The target was the MIF4G domain-containing protein from Siluroidei.

Target sequence: MEMERLGDAVWRSCRTLEWTVDSPGGRSDVSVMMEQTEDWKIPALNTETQQMLKTALTDPSTVDLVKLCDLIVDQALKDSSLCRDAGHVCCTLVQVEAKRSSTSVFRRNVLTRLQQEFSRREETRQRSLHEWVCVVSLLCNVFDSLKVNNSPMAALVDPVYDCLFRLAQHDALVNEVEVDCLALQLHRVGEQLEKLNSRRMDELFFLLRDGFLLQDDLSSMSRLLLLELLECRAASWNLSRNAHRYYYSEVVE

Starting minibinder: MDFDEPLSPRQREDLLEIARRIIEYLNRRGFDFSLEELESKDDSSFARMYRFLARRFVRVLFR

Here is the predicted structure of the unmutated complex.
């Protein structure tokens, strides 16, 4: 609880900071952003929301950006497979708004929504493991996509770690849904997180090693996923897909 | 299947800790593997023995 309150203070500070995604001298180019606009599509959004998004990319000052943000986030929280695209779209909209309107309404609202979902994450987990892993997945994808000066937002580092630590607890490792989420996010953002805070990564992997060895109630798939994570980190996050396939090939024969 | 070759000292230490956990798991189940034997090997023999242990572990998991 005290760690969550400290995390909230950091989130609030990040929300109010002046954000400069690109400067005129920073060589940001609207043409580059427009070449990437096809990544902004989220197929599950209805036609009206898709039109809102398209309009916001052209003239963000004419769109209710708070409503657009909430629609995108709400959809991503229903389906974790959308979280990668949602992260990319959020990044693009933040950049477009900063460039074309010199405002940060969208950026502030996406961070406010993430803070809200992070703050109530234990309540969400108790209600629905599915929604909980969507929260983690969205947070990690926004961390991965939304950069400040080509670096992840410092304010998101500890919240991401806190979510990963929650997935690594004894009562979470028994659920394959949570172990699968943990593995996916660590493969996506683990190297970056380790560069930003190696001490917390060491602590996380202490929990994973303990779970791998000491928990008798893990499924065989969860143990295999933990082994693969331990090896991935040992290989400096460079373990090949062929090594992954090797274990499954040897078991299935 | 490739860790970078040759293994850095840190990679070897990390793999050794993983192997310690695997050996403890297997030995509780009737095997008699030695961590000390693994520790004494050169990098190529270490890598081969580590992969043998990891492969055996996975097969035991899915029996």
């Amino acid at each position: 609880m005290e760690m969550e309150r400290l995390g909230d203070a950091v989130w609030r500070s990040c929300r109010t900071l002046e954000w400069t995604v690109d400067s005129p001298g920073g060589r940001s180019d609207v043409s580059v952003m427009m070449e990437q606009t096809e990544d902004w599509k989220i197929p599950a959004l209805n036609t009206e929301t898709q039109q809102m998004l398209k309009t916001a990319l052209t003239d963000p000052s004419t769109v209710d950006l708070v409503k657009l943000c909430d629609l995108i986030v709400d959809q991503a929280l229903k389906d974790s497979s959308l979280c990668r695209d949602a992260g990319h779209v959020c990044c693009t909209l933040v950049q477009v708004e900063a460039k074309r309107s010199s405002t940060s309404v969208f950026r502030r609202n996406v961070l406010t929504r993430l803070q809200q979902e992070f703050s109530r994450r234990e309540e969400t987990r108790q209600r629905s493991l599915h929604e909980w892993v969507c929260v983690v997945s969205l947070l990690c994808n926004v961390f991965d996509s939304l950069k400040v000066n080509n670096s992840p937002m410092a304010a998101l580092v500890d919240p991401v770690y806190d979510c990963l630590f929650r997935l690594a607890q004894h009562d979470a490792l028994v659920n394959e849904v949570e172990v699968d989420c943990l593995a996916l996010q660590l493969h996506r953002v683990g190297e970056q997180l380790e560069k930003l805070n190696s001490r917390r990564m060491d602590e996380l992997f202490f929990l994973l090693r303990d779970g791998f060895l000491l928990q008798d109630d893990l499924s065989s798939m969860s143990r295999l996923l933990l082994l693969e994570l331990l090896e991935c980190r040992a290989a400096s996050w460079n373990l090949s897909r062929n090594a992954h396939r090797y274990y499954y090939s040897e078991v299935v024969e | 299947m490739d860790f970078d070759e040759p293994l850095s000292p840190r990679q070897r230490e990390d793999l050794l800790e993983i192997a310690r956990r695997i050996i403890e798991y297997l030995n509780r189940r009737g095997f008699d593997f030695s961590l000390e034997e693994l520790e004494s090997k050169d990098d190529s023999s270490f890598a081969r023995m580590y992969r043998f242990l990891a492969r055996r572990f996975v097969r035991v998991l899915f029996r």

Every structure and every effect on binding described here was computed, not measured.

The first design, L15I+I22M, ranked worse than the start. Both mutations exchanged one hydrophobic side chain for another in the binder's helix 1. Neither sequence could be placed reliably on the target, so there were no contacts to explain the difference, and the starting design was kept.

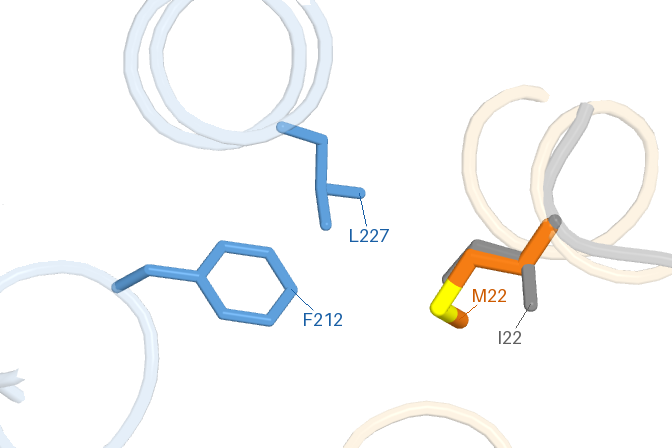
I22M is shown near target Phe212 and Leu227, with the old side chain gray, the new one orange and target residues blue. These views use one predicted model apiece and draw its polar contacts as dashes; the text goes by what most predictions agree on, which may be fewer bonds.

F57Y, in helix 3, was predicted to bind far better than the start. The binder now took up a well-defined position, with its Tyr57 against target Phe212 and Leu227. Tyrosine retained an aromatic ring suited to that hydrophobic patch, and its hydroxyl may have suited a partly exposed edge, although no hydrogen bond appeared to account for so large a gain. This became the best design so far.

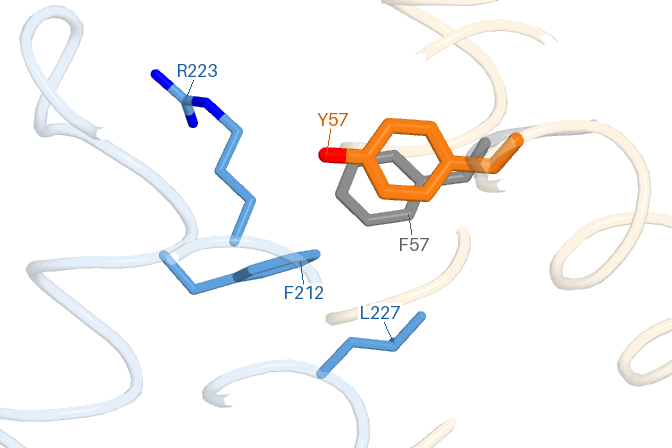
F57Y is shown with target Phe212, Arg223 and Leu227.

Adding R21N+R51V was strongly disfavored by the calculation. Binder Arg21, in helix 1, had rested on target Phe212 and Leu213, and binder Arg51, in helix 3, on target Tyr246. With the shorter side chains, no dependable binding mode remained. Arginine's long stem may have supplied packing beyond their reach, but either mutation could have been responsible, and both were dropped.

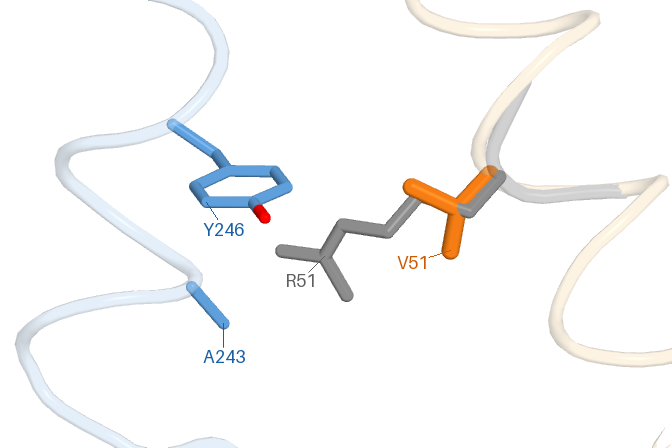
R51V is overlaid on the earlier pose, beside target Ala243 and Tyr246.

R51Q+R55L, both in helix 3, ranked worse than the best design so far. Binder Gln51 only grazed target Tyr246, where arginine had packed. Binder Leu55 still lay against target Tyr246 and Tyr247 and also reached Glu250, but could not make Arg55's hydrogen bond to Tyr246. A looser hold on that tyrosine was a plausible cause, though contacts elsewhere changed too.

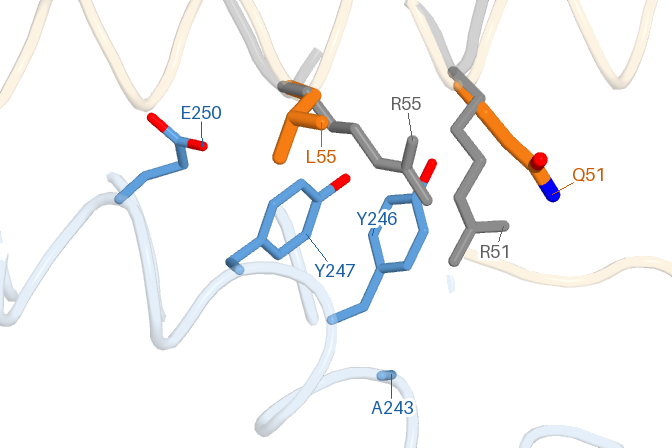
R51Q+R55L is shown with target Ala243, Tyr246, Tyr247 and Glu250.

R28E+F31Y was predicted to be helpful and was carried forward. Neither binder position, 28 in helix 1 or 31 in a loop, touched the target consistently before or after. Binder Arg55 gained packing against target Glu250, so the effect may have been indirect, but the contacts did not reveal how it arose.

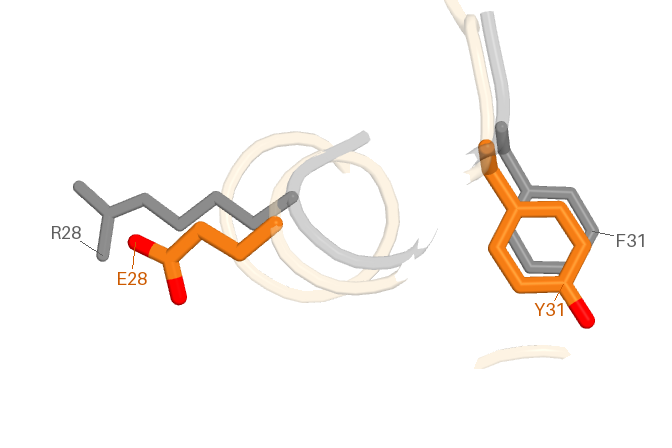
R28E+F31Y is shown with no target residue close enough to draw.

Y57F+V58F was predicted to bind far worse. In helix 3, binder Tyr57 had covered target Phe212 and Leu227, while binder Val58 sat among target Leu224, Tyr247 and Glu250. The variant had no convincing placement. That agreed with the earlier gain from tyrosine at 57, although a bulky ring in valine's space could also have contributed.

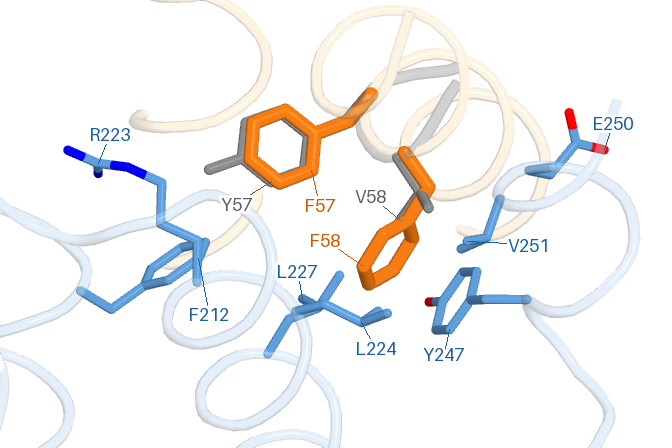
Y57F+V58F is overlaid on the earlier pose, near target Phe212, Leu224, Leu227, Tyr247 and Glu250.

D14E, in helix 1, left the ranking about the same. Binder Asp14 had formed a salt bridge with target Arg209, whereas the longer Glu14 merely brushed target Arg209, Arg233 and Ala234. That particular bridge apparently mattered little, at least with the negative charge preserved. The best design so far kept its aspartate.

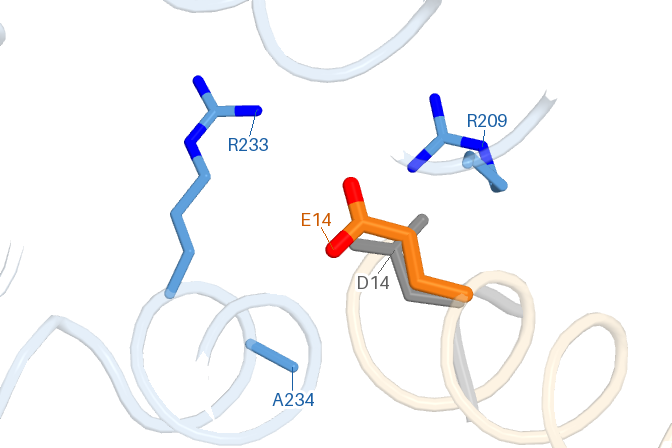
D14E is shown with target Arg209, Arg233 and Ala234.

M1F, in the binder's N-terminal loop, was predicted to diminish binding sharply. Methionine had nestled against target Glu231, Leu239 and Tyr246, but phenylalanine made only glancing contact with target Glu231, Leu239 and Ala243. Binder Arg55 also lost its packing on target Tyr247. A flexible side chain probably followed this surface better than a rigid ring could.

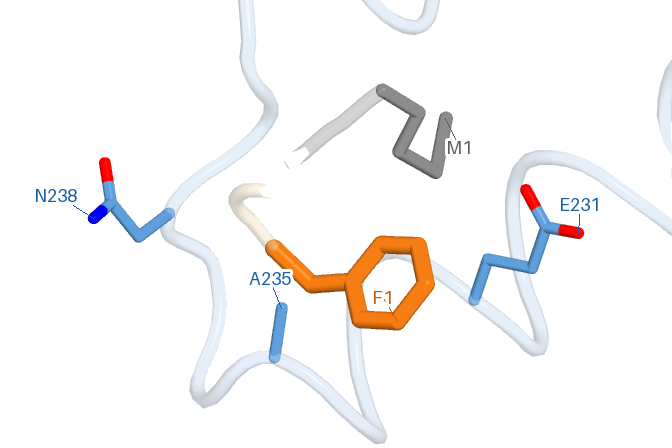
M1F is shown in an overlay with target Glu231, Ala235 and Asn238.

The design carrying I18L+F62L ranked far worse. In helix 1, binder Leu18 preserved isoleucine's contacts with target Phe212 and Leu230 and added Leu227. In helix 3, binder Leu62 held on to target Ser220 and Val251 but no longer reached Met221 and Leu224. Losing the ring's broad hydrophobic coverage was a reasonable explanation, though the mutations were not separated. Among other changes, the salt bridge from binder Arg10 to target Asp202 disappeared, while binder Arg59 gained one with target Glu253.

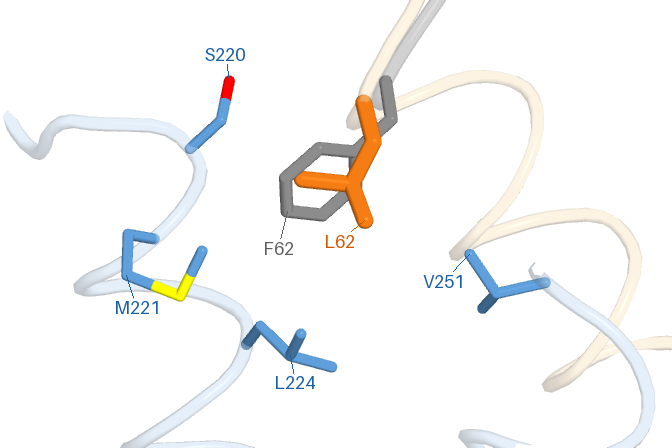
F62L is shown with target Ser220, Met221, Leu224 and Val251.

The calculation strongly disfavored R10H+Y57V. Binder Arg10, in helix 1, had paired with target Asp202 despite the nearby positive charge of target Arg233, and binder Tyr57 had lain on target Phe212 and Leu227. Afterward, the binder's position was uncertain. Histidine, being mostly neutral, would be a poor partner for aspartate, and valine would cover less surface than a ring, so either could have hurt.

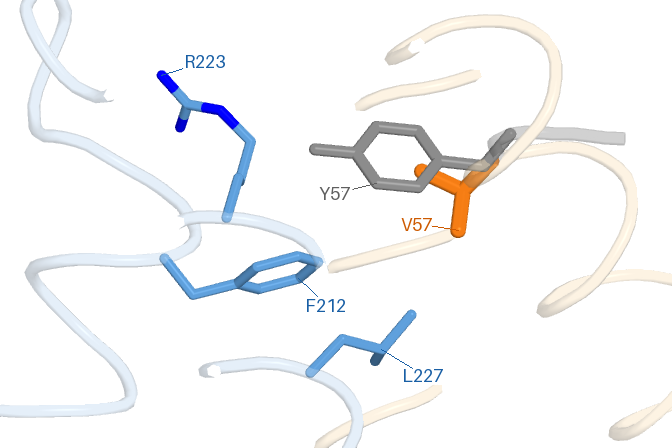
Y57V is shown with target Phe212, Arg223 and Leu227.

R59L+L61A, near the end of helix 3, was predicted to be very harmful. Binder Arg59 had made a salt bridge with target Glu250, while binder Leu61 had leaned on target Arg223 and made a backbone hydrogen bond to Ser220. No reliable complex emerged for the variant. Since alanine could in principle keep a backbone bond, the lost charge or side-chain packing seemed the likelier cause.

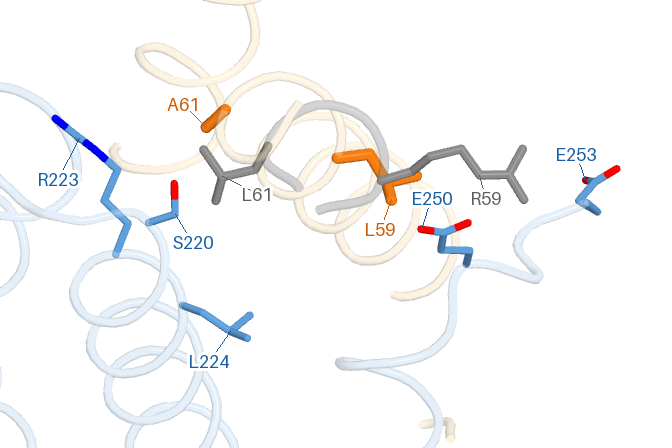
R59L+L61A is shown with target Ser220, Arg223, Leu224, Glu250 and Glu253.

With M1E+F62D, predicted binding fell far below that of the best design so far. Binder Met1 had contacted target Glu231, Leu239 and Tyr246, and binder Phe62 had spanned target Ser220, Met221, Leu224 and Val251. The variant could not be positioned with confidence. Carboxylates were probably costly to bury on these largely nonpolar surfaces, and target Glu231 may also have repelled binder Glu1.

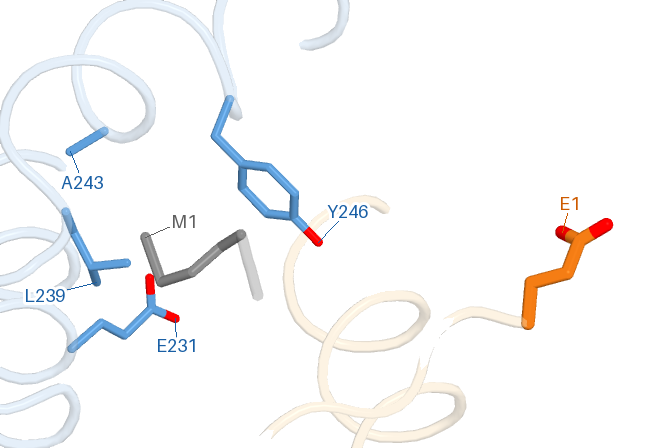
M1E is overlaid on the earlier pose, near target Glu231, Leu239, Ala243 and Tyr246.

P6N+E17I was predicted to boost binding, giving a new best design so far. In helix 1, binder Ile17 gave up glutamate's salt bridge to target Arg209 and instead packed against both Arg209 and Leu213. Binder loop position 6 had no lasting target contact either way, but nearby Met1 gained backbone hydrogen bonds to target Glu231 and Tyr247, and binder Phe3 settled onto target Ala234. The benefit could have come from hydrophobic packing at 17, from a loop freed of proline's constraint, or from both.

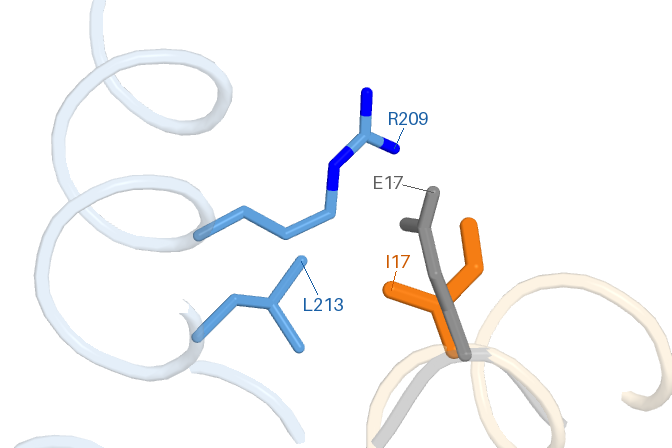
E17I is shown with target Arg209 and Leu213.

On that background, D14W ranked far worse. Binder Asp14 by then only skimmed target Ala234, whereas tryptophan packed against target Phe205, Arg209 and Leu230. However, binder Met1 lost its backbone hydrogen bonds, and binder Asp2 came away from target Tyr246. The large ring seemed to gain its local contacts at the expense of the N-terminal loop's fit.

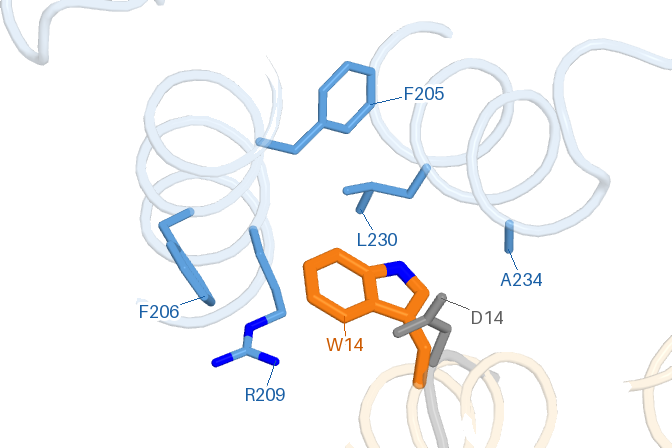
D14W is shown with target Phe205, Phe206, Arg209, Leu230 and Ala234.

Q11I+R21I, both in helix 1, was predicted to bind worse. Binder Ile11 touched target Ala234 but lacked glutamine's hydrogen bond to its backbone. Binder Ile21 still packed on target Phe212 and Leu213 and avoided the like charge of Arg223, but forfeited a salt bridge to target Asp216. The binder also shifted, picking up contacts elsewhere while its Met1 lost the backbone hydrogen bonds. The polar side chains may have helped hold it in register.

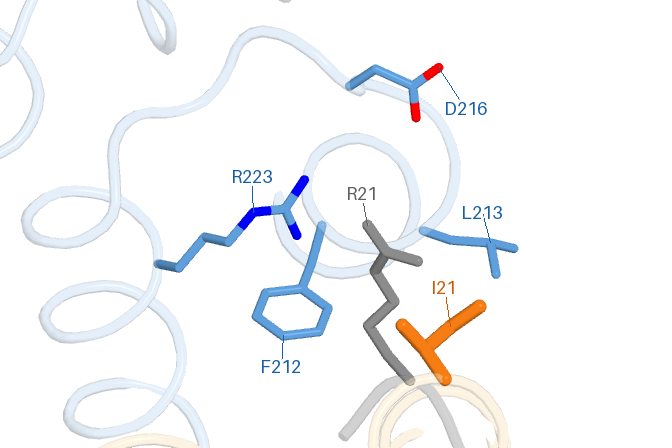
R21I is shown with target Phe212, Leu213, Asp216 and Arg223.

Y50P+L61S was heavily disfavored by the calculation. Binder Tyr50 had packed against and hydrogen-bonded to target Glu231, and binder Leu61 had contacted target Ser220 and Arg223. The variant lacked a clear binding mode. Proline removed the hydroxyl and may have distorted helix 3, while serine offered little of leucine's packing surface, but their separate effects were unknown.

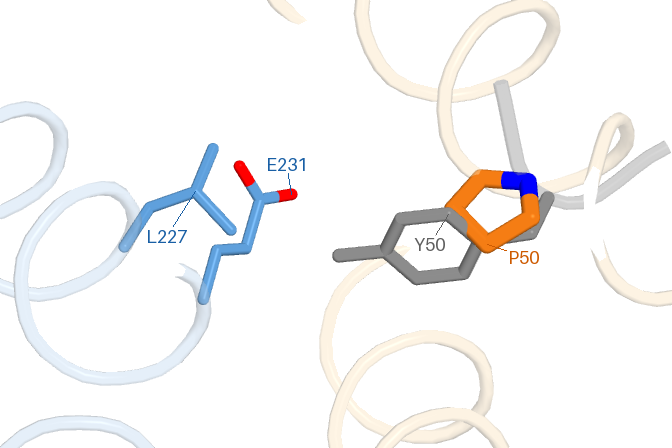
Y50P is overlaid on the earlier pose, beside target Leu227 and Glu231.

The best design overall carried P6N+E17I+R28E+F31Y+F57Y. It ranked far better than the start and had a confidently predicted interface.

Final sequence: MDFDENLSPRQREDLLIIARRIIEYLNERGYDFSLEELESKDDSSFARMYRFLARRYVRVLFR

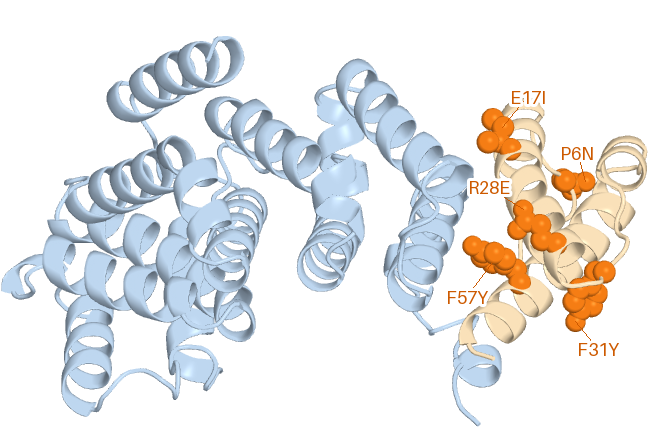
The final complex is shown with the target pale blue, the binder pale orange and the mutated side chains as orange spheres.

For this target, the predictions favor a hydrophobic center supplied by binder helices 1 and 3. Tyrosine at 57, on target Phe212 and Leu227, has the clearest support, as the only mutation to improve the ranking on its own. Around it, the preferred design places aliphatic side chains at 17, 18, 58 and 61 and an aromatic ring at 62, over target Met221 and Leu224. At binder position 1, flexible methionine is strongly favored over phenylalanine.

The favored design also keeps polar partners around that center: binder Arg10 for target Asp202, Arg21 for target Asp216, Arg55 and Arg59 for target Glu250, Gln11 for the backbone of target Ala234, and Tyr50 for target Glu231. These were changed only in paired mutations, so their individual value is less certain, and the salt bridges to target Arg209 appeared dispensable. The predictions argue against tryptophan at binder position 14 and, more tentatively, against acids at 1 and 62, smaller side chains at 57, 61 and 62, proline in helix 3, and new contacts that unseat the N-terminal loop.